# Tuning a minibinder against a putative AbiEi antitoxin

Target sequence: MDPTIYNKIKNIFERNNGYARTKDILEADIHSSHLYKLQEEGDISRIKRGLYRWNGDEFNSNTELIEVSNIVPNGVICLLSALSYYDLTTTNPCKYYIAIHRDEHRPKLPDYPSISIFYFADKQFNTGIKEVDIGGVRLKYMIKRKQFVTVLD

Starting binder sequence: SREEMEMVIYILEGVLDHFRNDPEARRQSERAIRAAERVKETGEGYAELKRRVRALELAVRRAVANQ

Predicted starting complex, target first:
Amino acid sequence: MDPTIYNKIKNIFERNNGYARTKDILEADIHSSHLYKLQEEGDISRIKRGLYRWNGDEFNSNTELIEVSNIVPNGVICLLSALSYYDLTTTNPCKYYIAIHRDEHRPKLPDYPSISIFYFADKQFNTGIKEVDIGGVRLKYMIKRKQFVTVLD
Amino acid sequence: SREEMEMVIYILEGVLDHFRNDPEARRQSERAIRAAERVKETGEGYAELKRRVRALELAVRRAVANQ
Repeated sequence: MDPTIYNKIKNIFERNNGYARTKDILEADIHSSHLYKLQEEGDISRIKRGLYRWNGDEFNSNTELIEVSNIVPNGVICLLSALSYYDLTTTNPCKYYIAIHRDEHRPKLPDYPSISIFYFADKQFNTGIKEVDIGGVRLKYMIKRKQFVTVLD
Repeated sequence: SREEMEMVIYILEGVLDHFRNDPEARRQSERAIRAAERVKETGEGYAELKRRVRALELAVRRAVANQ
């Protein structure tokens, strides 16, 4: 592979914390055949259609929560998974609980990791979210009570 | 902190609401809530809270598998 093209692709993965979408590659005027080559060589893995992970350790760690956030980019960590913010969950949970807006399209999910999707209304979704920086990646957790809770009391 | 435990209790109440029709998940949710309330009130009992959350994780996993 042309080293210039290789480095362009690597930079796309780097600025997205080790993940890239096919659309990111195409928007950079790079032919998608190069993704097939990188996958064949073992430099990247296809996580689901249109989403790839860099297999090298040059970028952020491959924590499962970060991968889940790329699988469901509009998702918010909720329910039992939100307890991980308080260090109350197991290190390797069997299932991740992710909230999305009820108006969002159903996300396509890989067989692994196991993800359960919960559809929340705008009020629930917009009033309980905290953004947390973990390893240079901003993760959204449904853990904050705000004005909505005060009004109900 | 007290504020942190209030948010933990809020999360656990959400779990209870989502899984209330599963008897074991309901029971484990209620136990975890009581453990979190004790931590909020006394500042002690975090190890028990962790054990209750681990038991709840198992109960919820089983409840989801039965759907």

The target is a putative AbiEi antitoxin of a type IV toxin-antitoxin system from Halanaerobium, and the binder is a helical miniprotein of 67 residues. The target site includes helical residues Leu79, Leu80, Leu83 and Tyr86, strand residues Tyr97 and Phe118, and loops bearing Asp87, Leu88, Lys95 and Arg145.

All structures and outcomes here come from computational prediction, not measurement. Each mutant is built from and compared with the incumbent, the best design so far. The starting binder cannot be placed reliably on the target.

## 1. Y10F and V60M

After Y10F in helix 1 and V60M in helix 3, how well does this binder bind?

Result: Probably about as well as before. Removing a hydroxyl and lengthening a nonpolar side chain leave its placement uncertain, so the starting design stays.

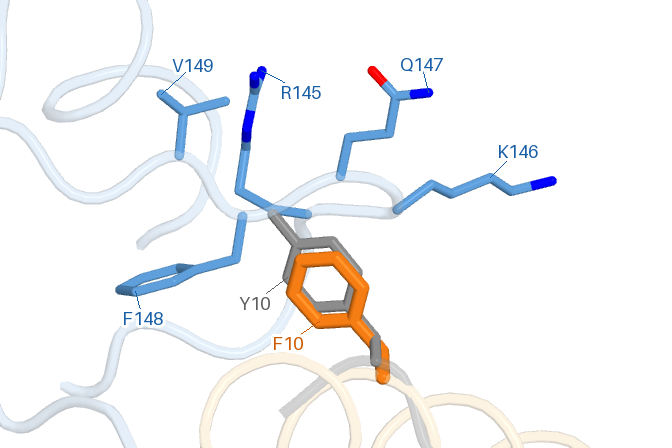
Y10F, with the old side chain gray, the new one orange and target residues Arg145 to Val149 blue. Dashes in these pictures mark polar contacts in a single prediction; some don't hold up in repeat predictions, and the text doesn't count them.

## 2. L12R and V60I

How do L12R in helix 1 and V60I change binding?

Result: They erode predicted binding and are dropped. Arginine puts a charge where leucine was nonpolar, which might disturb helix packing, but there are no dependable contacts to implicate either mutation.

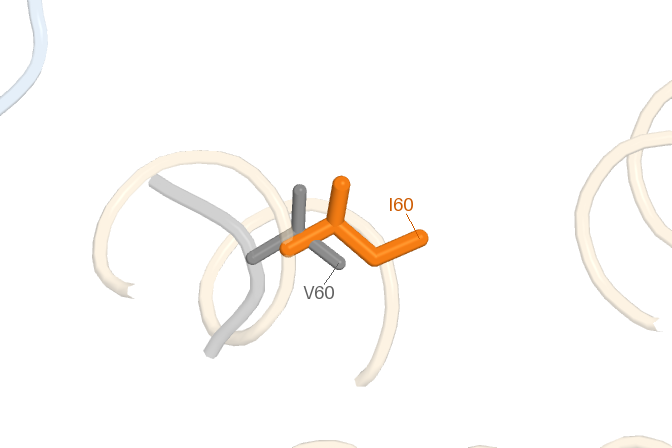
V60I, with the old binder laid onto the new pose and no target residue near enough to draw.

## 3. Y10T and I11A

True or false: Y10T and I11A, both in helix 1, weaken binding?

Result: True, in the prediction. Both side chains shrink, possibly removing useful packing surface, though neither design docks clearly enough to tell. The starting design remains the incumbent.

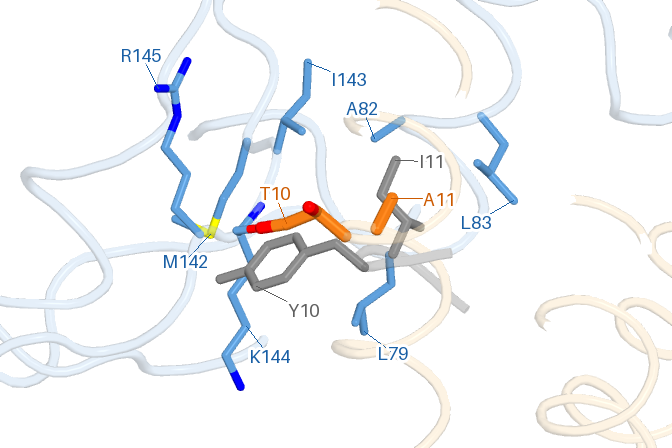
I11A and Y10T, with target residues including Leu79, Leu83, Ile143 and Arg145.

## 4. Y10Q and F19M

What is the net effect of Y10Q and F19M in helix 1?

Result: A net gain in predicted binding, and both are carried forward. The binder now has a defined placement, in which its Gln10 hydrogen-bonds to the backbone of target Arg145, while its Met19 makes no consistent contact. Glutamine's flexible amide plausibly suits that loop backbone, but the gain belongs to the pair.

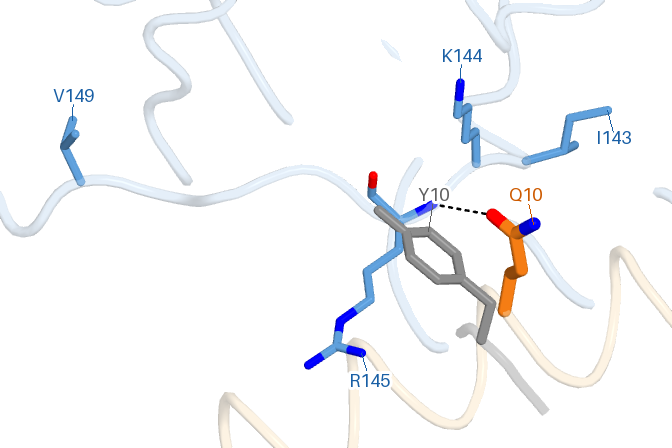
Y10Q, with target Ile143, Lys144, Arg145 and Val149.

## 5. M7V

Does the helix 1 mutant M7V bind less well than the incumbent?

Result: Yes, it is predicted to, so Met7 stays. The binder's methionine lies against target Tyr86 and Ile143, whereas with valine the docking becomes uncertain. A short, branched side chain probably cannot reach as far across this surface.

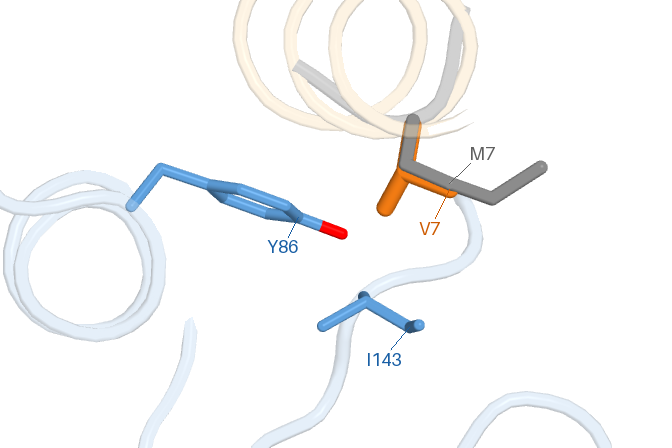
M7V laid onto the earlier design's pose, with target Tyr86 and Ile143.

## 6. V15Y

After V15Y in helix 1, how well does this binder bind?

Result: Far less well, the prediction suggests. Binder Val15 nestles against target Leu79 and Leu80, and the mutant has no reliable placement. Tyrosine's ring is probably too bulky for that nonpolar spot. Valine is retained.

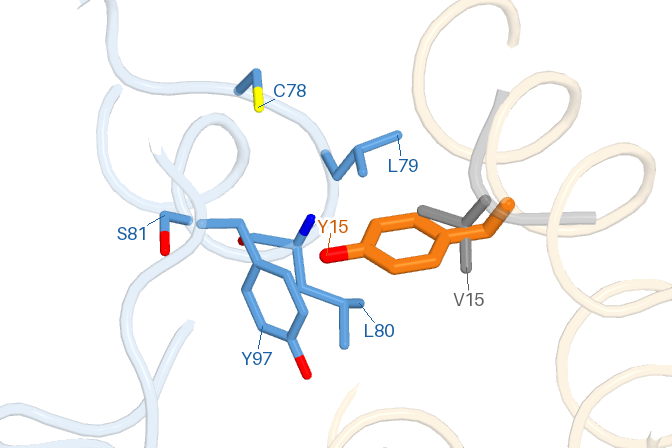
V15Y laid onto the earlier design's pose, with target residues including Leu79, Leu80 and Tyr97.

## 7. E4M and Q10Y

How do E4M and Q10Y in helix 1 change binding?

Result: They erode modelled binding, and neither is kept. Binder residue 4 touches target Tyr86 either way. Binder Tyr10 rests against target Arg145 but lacks glutamine's backbone hydrogen bond, and binder Lys50 loses contact with target Leu88. The missing bond is a plausible cause, though E4M may contribute.

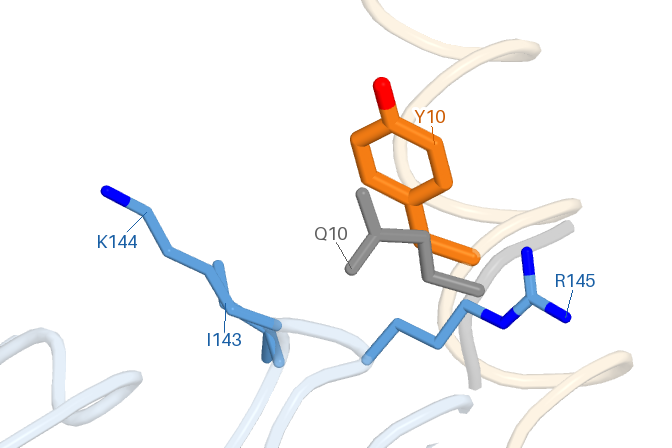
Q10Y, with target Ile143, Lys144 and Arg145.

## 8. R61L

True or false: R61L in helix 3 weakens binding?

Result: False, predicted binding strengthens, and this mutant becomes the incumbent. Binder Arg61 contacts target Cys94, while leucine reaches both Cys94 and Lys95. It likely helps by removing a positive charge near the lysine and offering a nonpolar surface to its hydrocarbon stem.

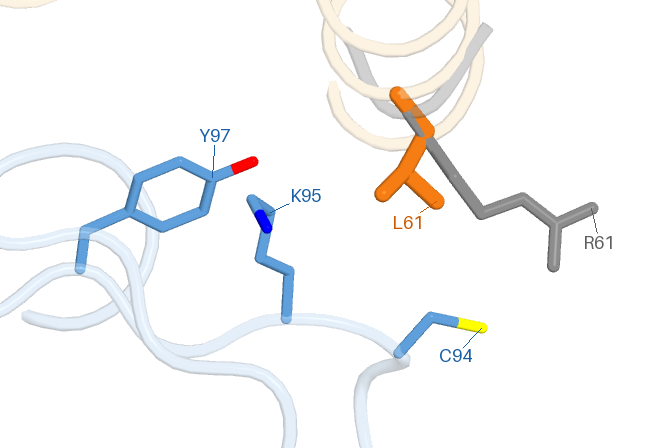
R61L, with target Cys94, Lys95 and Tyr97.

## 9. Y46K and R54Q

What is the net effect of Y46K and R54Q in helix 3?

Result: A net gain in computed binding, so both are adopted. Binder Lys46 keeps tyrosine's contact with target Leu88 but gives up hydrogen bonds to the backbone of Tyr86 and Asp87. Binder Gln54 only grazes target Thr90, where arginine packed. These thinner contacts do not explain the gain.

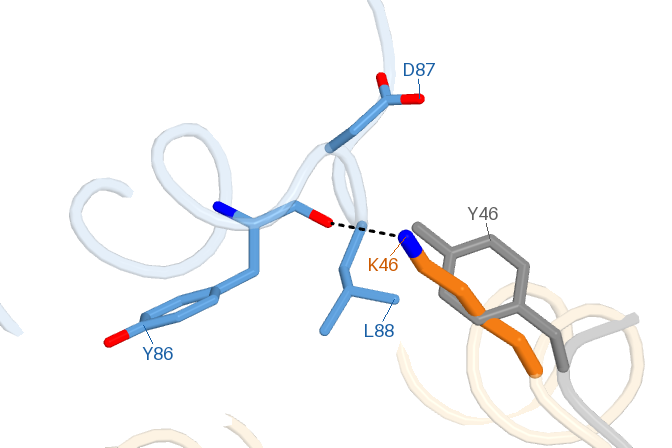
Y46K, with target Tyr86, Asp87 and Leu88.

## 10. V8A

Does the helix 1 mutant V8A bind less well than the incumbent?

Result: Yes, weaker binding is expected, and Val8 stays. The binder's valine sits against target Tyr86 and Leu88, while alanine merely brushes these and Leu83. Losing two methyl groups probably leaves this hydrophobic patch underfilled.

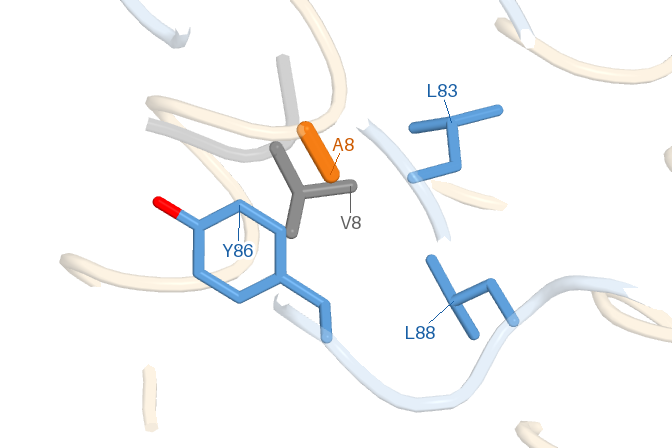
V8A, with target Leu83, Tyr86 and Leu88.

## 11. M19F and R31A

After M19F in helix 1 and R31A in helix 2, how well does this binder bind?

Result: Probably about as well as before, so the incumbent stands. Unlike methionine, binder Phe19 lightly touches target Leu79 and Phe118, while binder residue 31 has no lasting contact in either form. Binder Leu61 regains its touch on target Lys95, which comes and goes between models. These additions seem too marginal to matter.

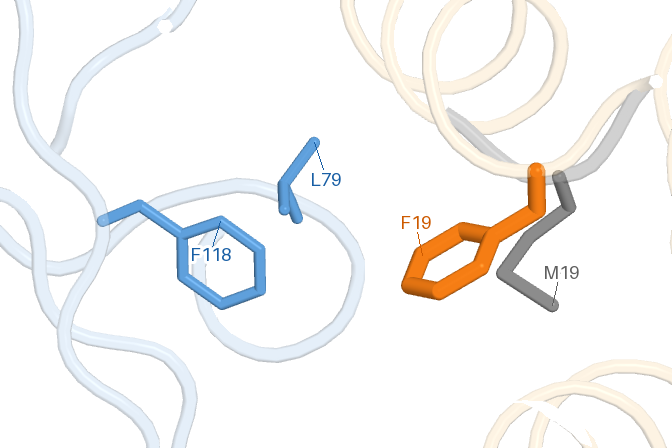
M19F, with target Leu79 and Phe118.

## 12. V8A and R31A

How do V8A and R31A together change binding?

Result: They sharply erode predicted binding and are discarded. Binder Ala8 again only skims its patch, and binder Gln10, Glu13 and Asp17 lose, respectively, their hydrogen bond, packing and salt bridge with target Arg145. The drop exceeds that of V8A alone, so binder Arg31, despite lacking a stable target contact, may lend indirect support here.

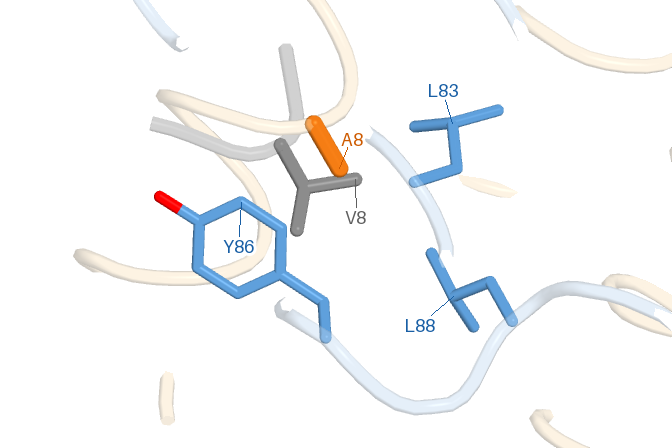
V8A, shown beside target Leu83, Tyr86 and Leu88.

## 13. H18L and V53L

True or false: H18L in helix 1 and V53L in helix 3 weaken binding?

Result: True, modelled binding becomes far weaker, and neither is kept. In the incumbent, His18 meets target Phe118, and Val53 fits against target Leu83 and Leu88. The mutant has no clear docking. Leucine may crowd position 53 or remove useful polarity at 18.

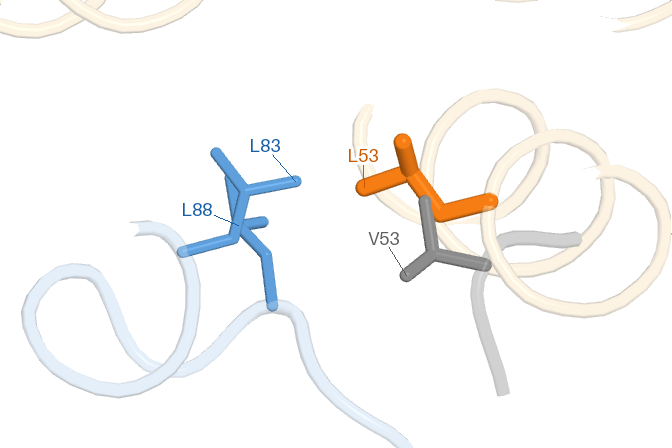
V53L, with target Leu83 and Leu88.

## 14. L49Q and L61Y

What is the net effect of L49Q and L61Y in helix 3?

Result: A large net loss in predicted binding, so both leucines stay. Binder Leu49 covers target Leu88 and binder Leu61 meets target Cys94, but the mutant cannot be positioned reliably. A polar amide on a nonpolar patch, an oversized ring, or both could be responsible.

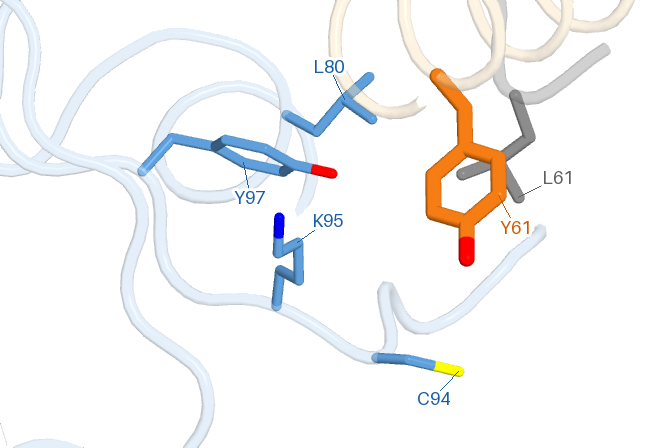
L61Y, with target Leu80, Cys94, Lys95 and Tyr97.

## 15. H18Q and M19F

Does the mutant with H18Q and M19F in helix 1 bind less well than the incumbent?

Result: No, it is predicted to bind better and takes over. Binder Gln18 keeps histidine's contact with target Phe118 and adds Leu79 and Phe148. Binder Phe19 settles against target Phe118, where methionine had no firm hold, and binder Leu61 again reaches target Lys95. Since M19F brings no gain alongside R31A, glutamine may help the ring seat, though neither mutation is tested alone.

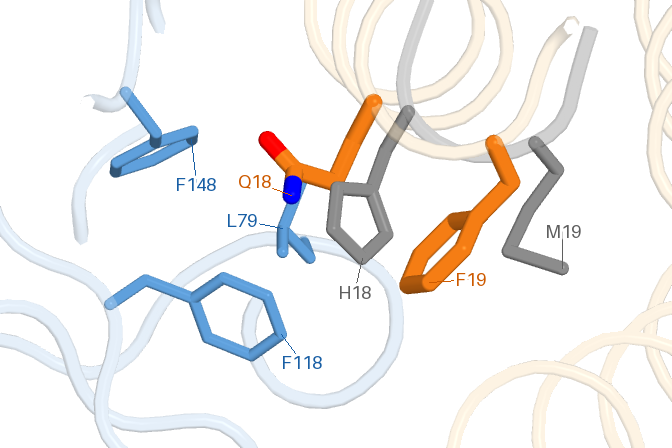
H18Q and M19F, with target Leu79, Phe118 and Phe148.

## 16. V60D

After V60D in helix 3, how well does this binder bind?

Result: Less well, by prediction, so Val60 stays. Valine contacts target Leu80 and Tyr97. Aspartate keeps Tyr97, hydrogen-bonds to it and forms a salt bridge with target Lys95, but leaves Leu80. Elsewhere, binder Leu12 gains target Leu83, while binder Phe19 loses target Phe118 and binder Lys50 loses its hydrogen bond and salt bridge to target Asp87. These losses, plus the cost of partly burying a charge, probably outweigh the new bonds.

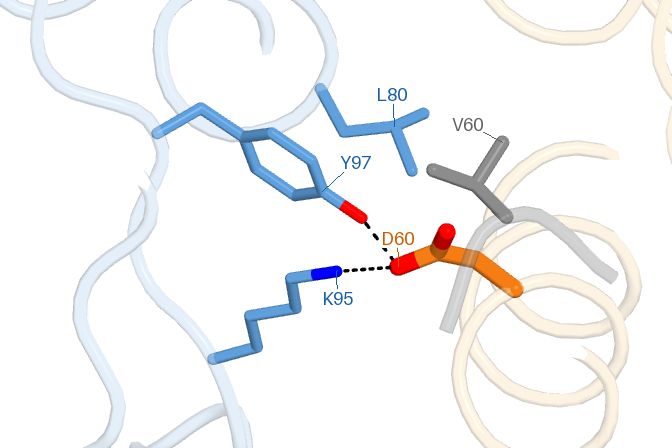
V60D, with target Leu80, Lys95 and Tyr97.

## 17. E4F and I11P

How do E4F and I11P in helix 1 change binding?

Result: They severely erode computed binding and are rejected. Binder Glu4 leans on target Tyr86, and binder Ile11 sits among target Leu79, Ala82, Leu83, Tyr86 and Ile143. The mutant's placement is unresolved. Proline probably both removes central packing and distorts the helix, although E4F may share the blame.

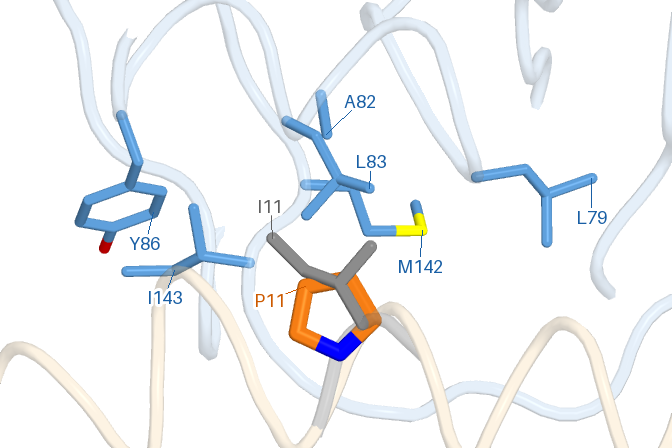
I11P laid onto the earlier design's pose, with target residues including Leu79, Ala82, Leu83 and Tyr86.

## 18. Q18M and V53M

True or false: Q18M in helix 1 and V53M in helix 3 weaken binding?

Result: True, predicted binding is much weaker, and the incumbent holds. Its Gln18 spans target Leu79, Phe118 and Phe148, and its Val53 meets target Leu83 and Leu88, whereas the mutant finds no dependable position. Like mutant 13, this one enlarges residue 53 and makes residue 18 nonpolar, so the two effects cannot be separated.

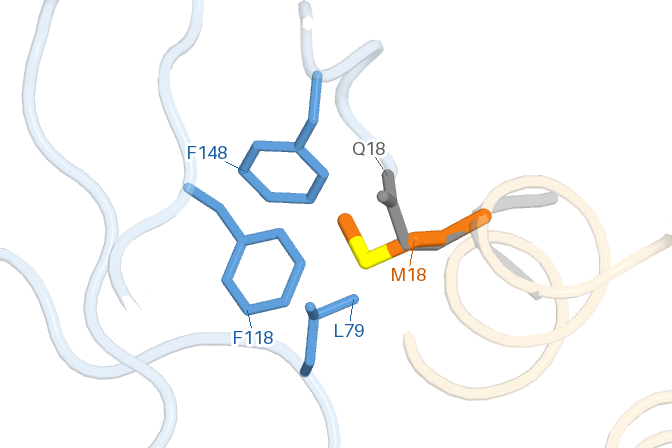
Q18M laid onto the earlier design's pose, with target Leu79, Phe118 and Phe148.

## The final design and what this target wants

The best design is mutant 15: SREEMEMVIQILEGVLDQFRNDPEARRQSERAIRAAERVKETGEGKAELKRRVQALELAVLRAVANQ

It carries Y10Q, H18Q, Y46K, R54Q and R61L, with position 19 back at its original phenylalanine. It is predicted to bind far better than the start, through a confidently modelled interface.

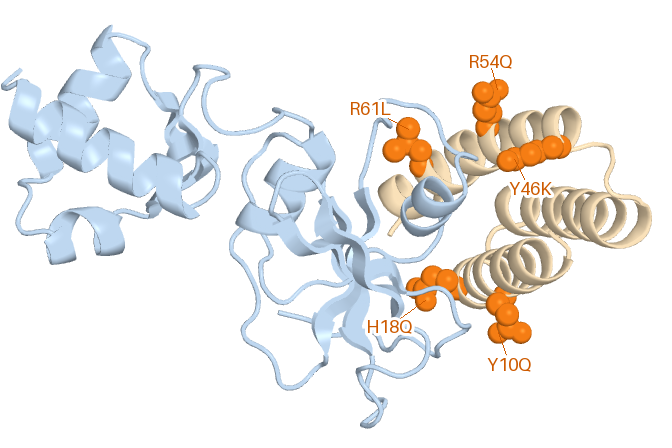
The final complex, with the target pale blue, the binder pale orange and side chains that differ from the start as orange spheres.

The predictions favor a closely fitted nonpolar face on binder helices 1 and 3. Val8, Ile11, Val15, Leu49, Val53 and Val60 cover the target surface around Leu79, Leu80, Leu83, Tyr86 and Leu88. Single mutations give the clearest guidance: long methionine over valine at binder position 7, valine over alanine at 8, compact valine over tyrosine at 15, nonpolar valine over aspartate at 60, and leucine over arginine at 61.

Around that face, the favored design sets binder Gln10, Glu13 and Asp17 against target Arg145, binder Lys50 against target Asp87, and binder Glu57 against target Thr90, supplying hydrogen bonds and complementary charges. Its Gln18 and Phe19 cover target Phe118. These preferences rest on paired mutations or modelled contacts alone.

The predictions disfavor shrinking, overfilling or charging the nonpolar face, even when a salt bridge results. More tentatively, they argue against proline at 11, and against combining a larger residue at 53 with a nonpolar one at 18.